Designing a minibinder for a bacterial plasmid stabilization protein

The starting design is a 94-residue minibinder that rests its second and fourth helices against the target, a bacterial plasmid stabilization protein. Every structure and every effect on binding described here comes from computation, not measurement.

Target sequence: MLVEYERSFLRDIKAIKDRNIKKDLENLILHVKKADSLHEIGQLKKISGYKDYYRIRIRNYRIGIKLKGETLIFIRVLPRKDIYRYFP

Starting binder sequence: GIPSIIKEIEEAAKNPQTLEDFAEIAFKFEDIQNLVITDGVPITVKTLKYLVKKAKKVRKKQKKKLDTKDRAVAYIIFEYSAAIEDFENQIKLQ

The predicted pose of the binder on its target:
Amino acid sequence: MLVEYERSFLRDIKAIKDRNIKKDLENLILHVKKADSLHEIGQLKKISGYKDYYRIRIRNYRIGIKLKGETLIFIRVLPRKDIYRYFP
Amino acid sequence: GIPSIIKEIEEAAKNPQTLEDFAEIAFKFEDIQNLVITDGVPITVKTLKYLVKKAKKVRKKQKKKLDTKDRAVAYIIFEYSAAIEDFENQIKLQ
Repeated sequence: MLVEYERSFLRDIKAIKDRNIKKDLENLILHVKKADSLHEIGQLKKISGYKDYYRIRIRNYRIGIKLKGETLIFIRVLPRKDIYRYFP
Repeated sequence: GIPSIIKEIEEAAKNPQTLEDFAEIAFKFEDIQNLVITDGVPITVKTLKYLVKKAKKVRKKQKKKLDTKDRAVAYIIFEYSAAIEDFENQIKLQ
């Protein structure tokens, strides 16, 4: 699938200190690029009440994404305790 | 482990007041999800059914107490629904 990154996502990455979270995120992005559909992405769920907004779980982190056509837009990557205040 | 997390859920669910209170309970359900789904810790169907029932009860309590039109409130309600779905899928796999 095609992938785009919002500036906020790139900023959130810089704030991540845990090397294992960064590695898992990198592997997830590679998997997403190879995937043919959303159904191939584990730990992904559509957010109720929003069109085309999804979240992916990586341990205690959340990745907020939006589907625009065939492109996945990575918007945020935050700890689960923080993301619900800032995403969608 | 799972029994201690269940005890934490039961205590926290007695009188949750704020969005933060409900979010913390949702995260305890998620910790069980991670143990079962990611780490492969064994769990009985009886315990899974209890978790579904409990998560539905807490989700209902949140819907009664907080404004479901608030984006952050709706997000945490969504996380309860996601946990329920995962536990129900685990029941089917057994």

The binder's Leu19, Ala23, Phe27, Ala72, Tyr75 and Ile76 gather around target Tyr84, while its Arg71 hydrogen-bonds to the nearby target backbone. Binder Phe78 lies against the target's Lys45 to Ile47 stretch and Arg55. The binder's Glu20, Glu30, Asp31, Glu79, Glu85 and Asp86 form salt bridges with the target's arginines and Lys45.

All mutations are in the binder. Each mutant is made from, and compared with, the working design, meaning the best one so far.

1. What happens on changing phenylalanine 27 to glutamate and arginine 71 to lysine? Result: a large predicted loss, with no reliable placement of the binder. In the working design, Phe27 lies against target Arg80, Lys81 and Tyr84, and Arg71 hydrogen-bonds to the backbone of target Tyr84, Arg85 and Phe87. Glutamate lacks the ring and lysine lacks arginine's branched array of donors, so either mutation could be responsible.

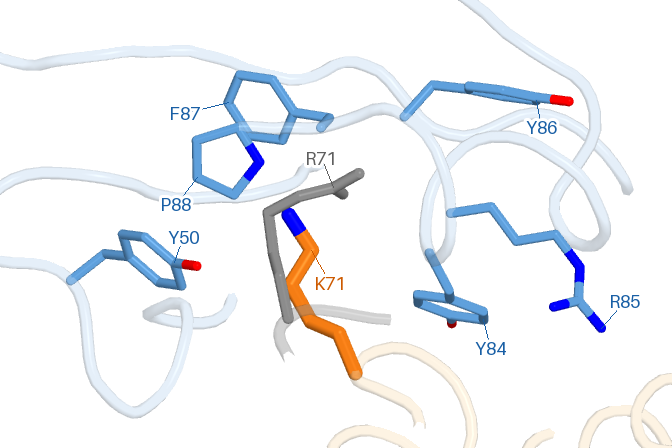
Arginine 71 to lysine near target Tyr50 and Tyr84 to Pro88, with the old side chain gray, the new one orange and target residues blue. In every panel, a dashed line is a polar contact in that particular model; only those that persist from model to model count as bonds in the text.

2. How does the design respond to alanine 72 to valine with isoleucine 76 to lysine? Result: the modelled interface deteriorates sharply, and the binder's position becomes uncertain. Both original residues touch target Tyr84. Valine may crowd that ring, while lysine brings a charge into a largely nonpolar patch.

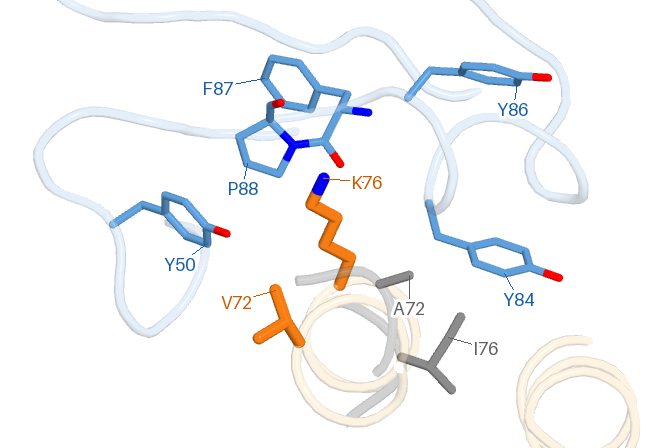
Isoleucine 76 to lysine and alanine 72 to valine, overlaid on the earlier pose near target Tyr50, Tyr84, Tyr86 and Phe87.

3. What is the effect of aspartate 31 to serine and aspartate 86 to alanine? Result: predicted binding is weaker. Asp31 pairs with target Arg80, which serine only grazes. Asp86 pairs with target Lys45 and Arg57, whereas alanine finds no lasting partner. Losing these salt bridges probably explains the decline, though the share of each mutation is unknown.

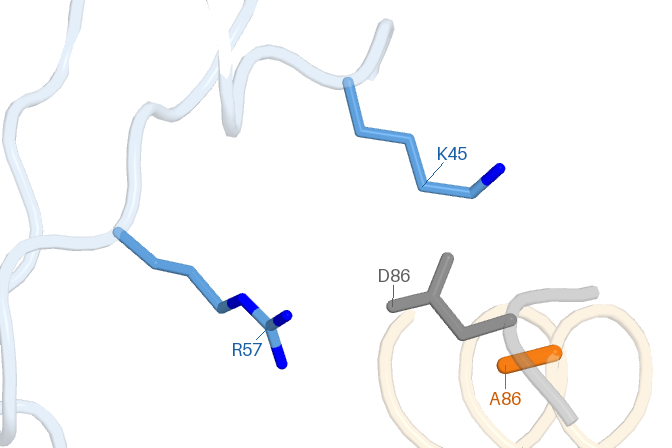
Aspartate 86 to alanine, with target Lys45 and Arg57.

4. How does leucine 19 to glutamate fare alongside phenylalanine 27 to tryptophan? Result: the pair is predicted to be severely damaging. Glu19 still touches target Tyr84 and adds a salt bridge to target Arg85, although binder Glu20 stops packing against that arginine. Trp27 meets the same target residues as phenylalanine. These contacts do not explain so large a loss.

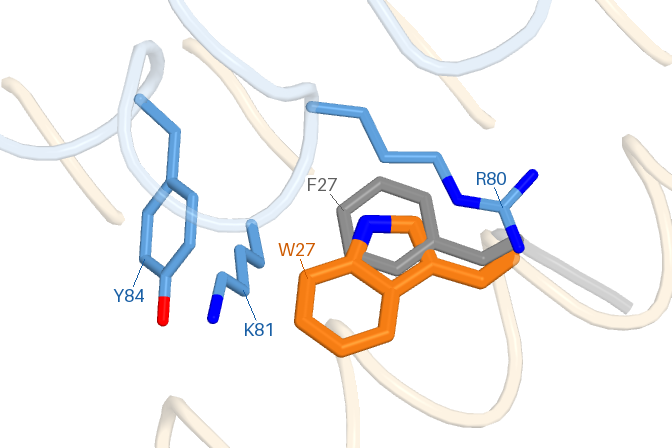
Phenylalanine 27 to tryptophan, with target Arg80, Lys81 and Tyr84.

5. What follows from isoleucine 76 to valine and alanine 82 to isoleucine? Result: the modelled interface deteriorates. Each position keeps its partner, target Tyr84 for 76 and target Lys45 for 82. However, binder Asp86 loses its salt bridges to target Lys45 and Arg57, and binder Arg71 leaves target Tyr50. The shorter valine may fit less snugly, or the bulkier isoleucine may disturb its neighbours.

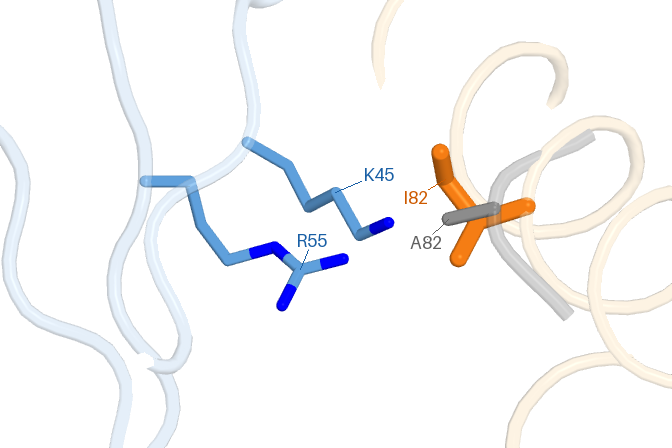
Alanine 82 to isoleucine, with target Lys45 and Arg55.

6. What happens with asparagine 34 to glutamine and alanine 82 to glutamine? Result: both are predicted to be tolerated together, with little net change. Position 34 gives up only a faint contact with target Arg57, and Gln82 brushes target Lys45, Arg55 and Arg57 where alanine rested on Lys45. Binder Glu79 gains a salt bridge to target Arg57, perhaps offsetting some lost packing elsewhere. The working design stays.

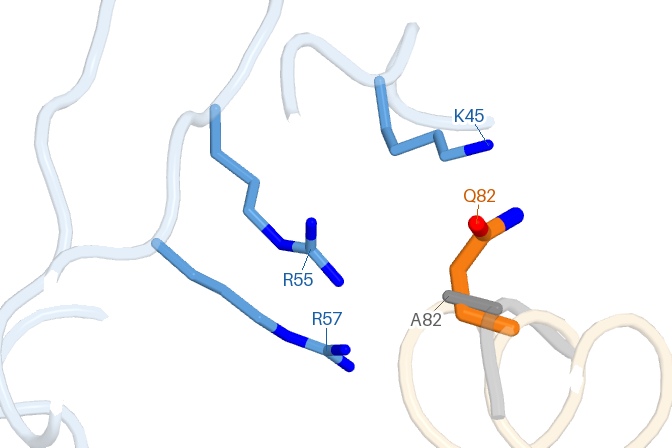
Alanine 82 to glutamine, with target Lys45, Arg55 and Arg57.

7. How does the design respond to leucine 19 to lysine and glutamate 30 to lysine? Result: predicted binding is far weaker, and no dependable pose emerges. Leu19 borders target Tyr84, and Glu30 pairs with target Arg57, Arg62 and Arg80. Lysine at 30 would face those positive charges, and lysine at 19 would lie near target Arg85, so repulsion is plausible at either site.

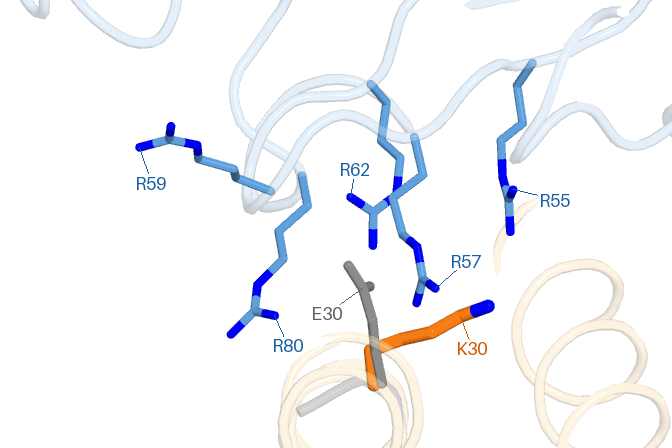
Glutamate 30 to lysine, with target Arg55, Arg57, Arg59, Arg62 and Arg80.

8. What is the effect of arginine 71 to valine with alanine 82 to tyrosine? Result: the mutant is greatly inferior by the score, and its docking is unresolved. Valine's side chain cannot supply the hydrogen bonds that Arg71 makes to the target backbone. Tyrosine may also be too bulky for the spot alanine occupies beside target Lys45.

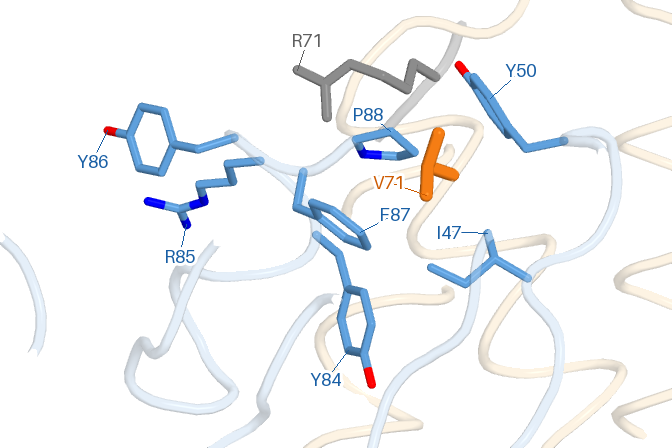
Arginine 71 to valine, with target Ile47, Tyr50 and Tyr84 to Pro88.

9. What follows from phenylalanine 27 to tyrosine and alanine 72 to leucine? Result: a heavy predicted loss, with no trustworthy placement. Both original residues touch target Tyr84, and both replacements are larger. As in mutant 2, enlarging position 72 may crowd the ring, but the added hydroxyl at 27 could also be at fault.

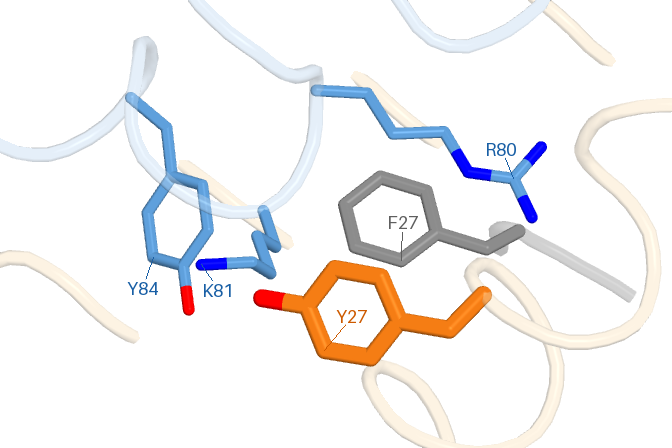
Phenylalanine 27 to tyrosine, overlaid on the earlier pose with target Arg80, Lys81 and Tyr84.

10. How does leucine 19 to lysine fare with alanine 23 to tryptophan? Result: the modelled interface deteriorates badly. Lys19 loses leucine's contact with target Tyr84. Trp23 touches that ring as alanine did, but binder Phe27 no longer does, suggesting that tryptophan gets in its way. New contacts from binder Asn34 to target Arg57 and Arg59 do not compensate.

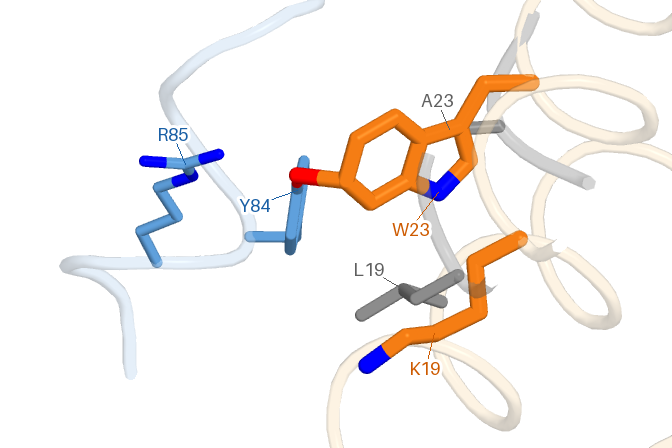
Alanine 23 to tryptophan and leucine 19 to lysine, with target Tyr84 and Arg85.

11. What happens with asparagine 34 to serine and alanine 82 to isoleucine? Result: predicted binding is essentially unchanged, and the working design stays. Ser34 loses the light touch on target Arg57, while Ile82 keeps alanine's contact with target Lys45. Binder Glu79 switches from target Arg62 to Arg57, and binder Phe78 and Glu85 lose their links to target Lys45. Since Ile82 is tolerated here, valine at 76 becomes the likelier cause of the loss in mutant 5.

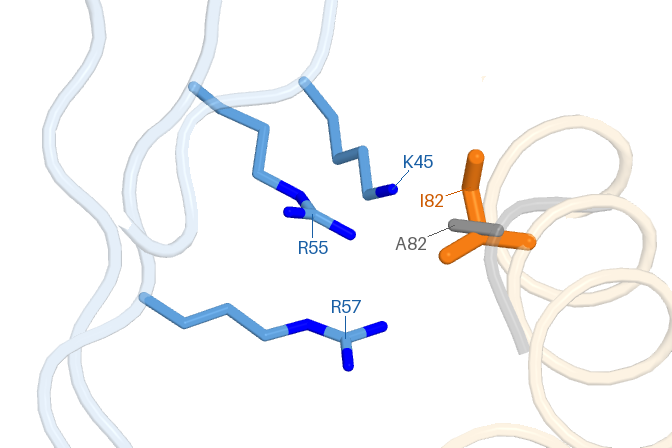
Alanine 82 to isoleucine, with target Lys45, Arg55 and Arg57.

12. What is the effect of glutamate 30 to glutamine and alanine 74 to lysine? Result: the modelled interface improves, and this mutant becomes the working design. Gln30 exchanges salt bridges with target Arg57, Arg62 and Arg80 for a hydrogen bond to Arg62. Lys74 just reaches target Tyr50, where alanine had no lasting contact. Binder Gln33 and Asn34 now engage target Arg57, although other contacts drop out, including binder Glu79's bridge to target Arg62. A neutral polar group at 30 may let its neighbours fit better, but the gain cannot be assigned to either mutation alone.

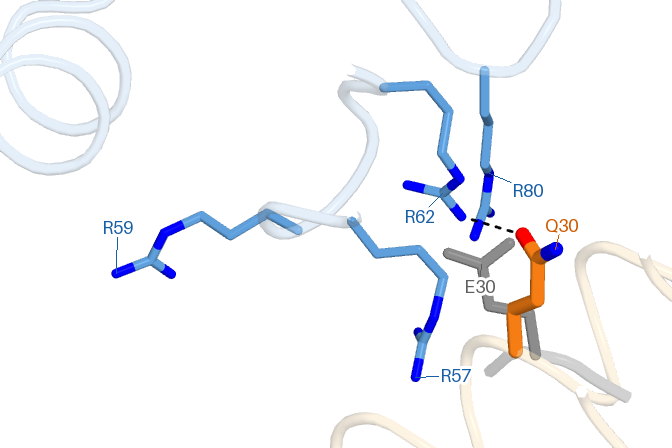
Glutamate 30 to glutamine, with target Arg57, Arg59, Arg62 and Arg80.

13. How does the design respond to glutamine 30 to serine and threonine 38 to aspartate? Result: the pair is predicted to be advantageous, and both mutations join Lys74 in the working design. Ser30 keeps the hydrogen bond to target Arg62. Position 38 trades a faint contact with target Gln43 for a salt bridge to target Arg57, which binder Gln33 releases. Binder Asn34 and Asp39 also engage target Arg59. Together, the smaller residue and the new acid seem to let helix 2 meet more of this basic surface.

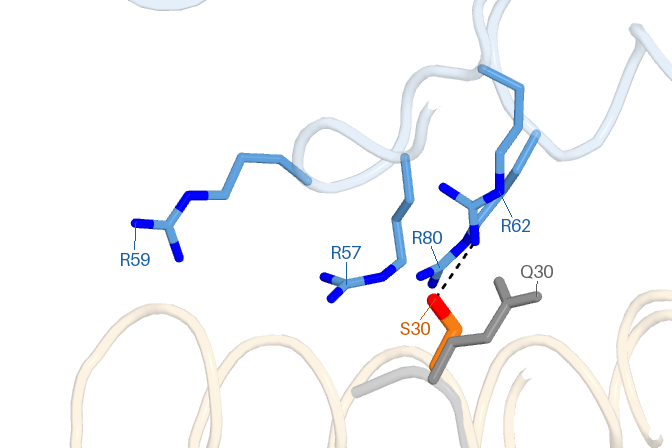
Glutamine 30 to serine, with target Arg57, Arg59, Arg62 and Arg80.

14. What follows from arginine 71 to methionine and alanine 82 to aspartate? Result: predicted binding is much weaker. Asp82 gains salt bridges to target Lys45, Arg55 and Arg57. Met71, however, merely touches target Tyr84, giving up arginine's backbone hydrogen bonds and its contact with target Pro88. Every mutant lacking Arg71 has fared badly, which points to that loss, although it is never tested alone.

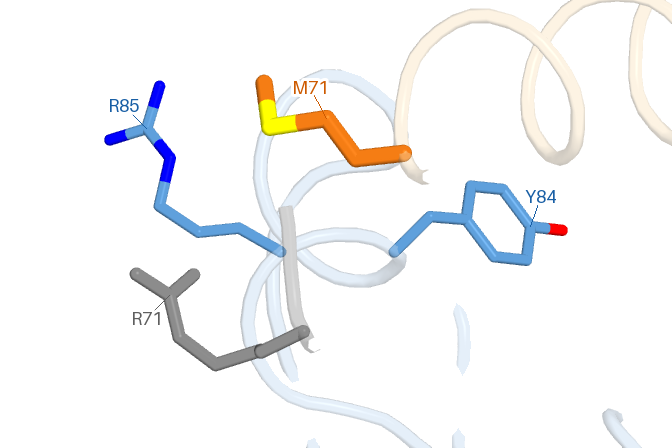
Arginine 71 to methionine, with the old binder overlaid on the new pose beside target Tyr84 and Arg85.

15. How does aspartate 39 to glutamate fare with glutamate 79 to tryptophan? Result: the pair is predicted to be highly damaging. Glu39 keeps the charge but loses aspartate's salt bridge to target Arg59. Trp79 rests against target Arg62 and Arg80 in place of glutamate's bridges to Arg55 and Arg62, and binder Ala72 parts from target Tyr84. The new packing appears to be a poor exchange for the lost charge pairs.

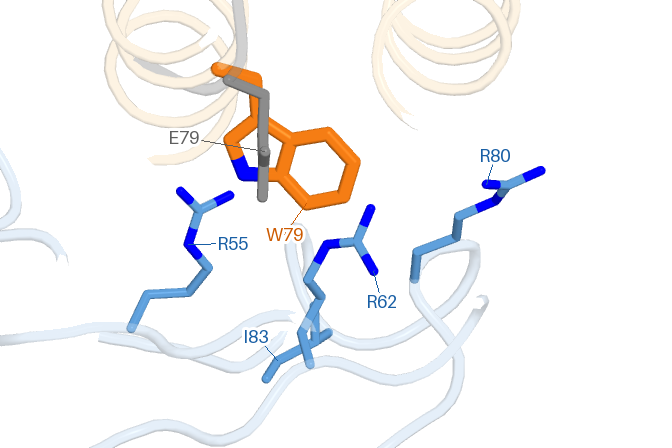
Glutamate 79 to tryptophan, with target Arg55, Arg62, Arg80 and Ile83.

16. What happens with phenylalanine 27 to arginine and aspartate 86 to threonine? Result: a steep predicted loss, leaving the binder without a well-defined pose. Arginine replaces the ring lying against target Arg80, Lys81 and Tyr84 with a charge that the first two may repel. Threonine cannot keep Asp86's salt bridge to target Lys45.

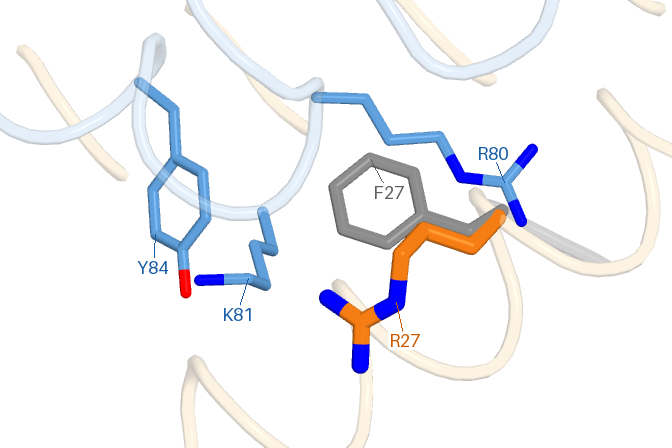
Phenylalanine 27 to arginine, overlaid on the earlier pose with target Arg80, Lys81 and Tyr84.

The best design overall is mutant 13, which differs from the start by glutamate 30 to serine, threonine 38 to aspartate and alanine 74 to lysine. Its interface is modelled with confidence, and its predicted binding is far stronger than that of the starting design.

Final binder sequence: GIPSIIKEIEEAAKNPQTLEDFAEIAFKFSDIQNLVIDDGVPITVKTLKYLVKKAKKVRKKQKKKLDTKDRAVKYIIFEYSAAIEDFENQIKLQ

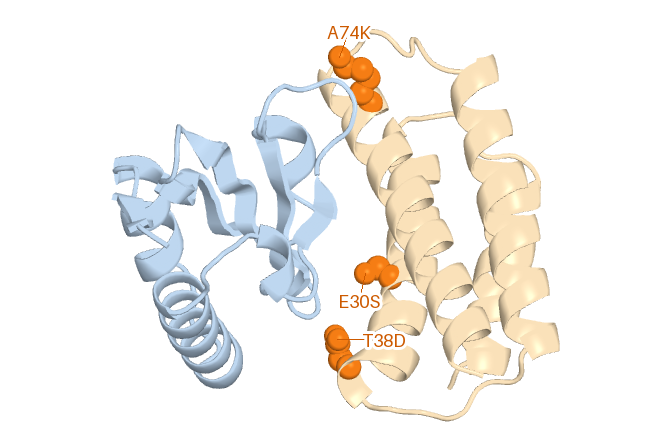
The whole final complex, with the target pale blue, the binder pale orange and the side chains that differ from the start as orange spheres.

What does this target want from a binder? Because the mutations come in pairs, advice about single positions is inference. The predictions favor a close, largely nonpolar fit around target Tyr84, built from binder Leu19, Phe27, Tyr75 and Ile76, with small alanines at 23 and 72. They also favor arginine at 71 to hydrogen-bond to the target backbone. Binder Phe78 and Lys74 extend the packing to target Ile47 and Tyr50.

On the target's basic surface, the predictions favor well-placed acids: binder Asp31 for target Arg80, Asp38 for Arg57, Asp39 for Arg59, Glu79 for Arg55 and Arg62, and Glu85 and Asp86 for Lys45. Binder position 30 does best in these designs with a neutral polar side chain that hydrogen-bonds to target Arg62, while binder Asn34 bonds to target Arg57 and the Arg59 backbone. Binder position 82 accepts alanine, glutamine or isoleucine.

The changes to avoid, on these predictions, are added bulk or charge around target Tyr84, replacement of binder Phe27 or Arg71, positive charges facing the target's arginines, and removal of the outlying acids. Extra salt bridges alone do not guarantee a predicted gain.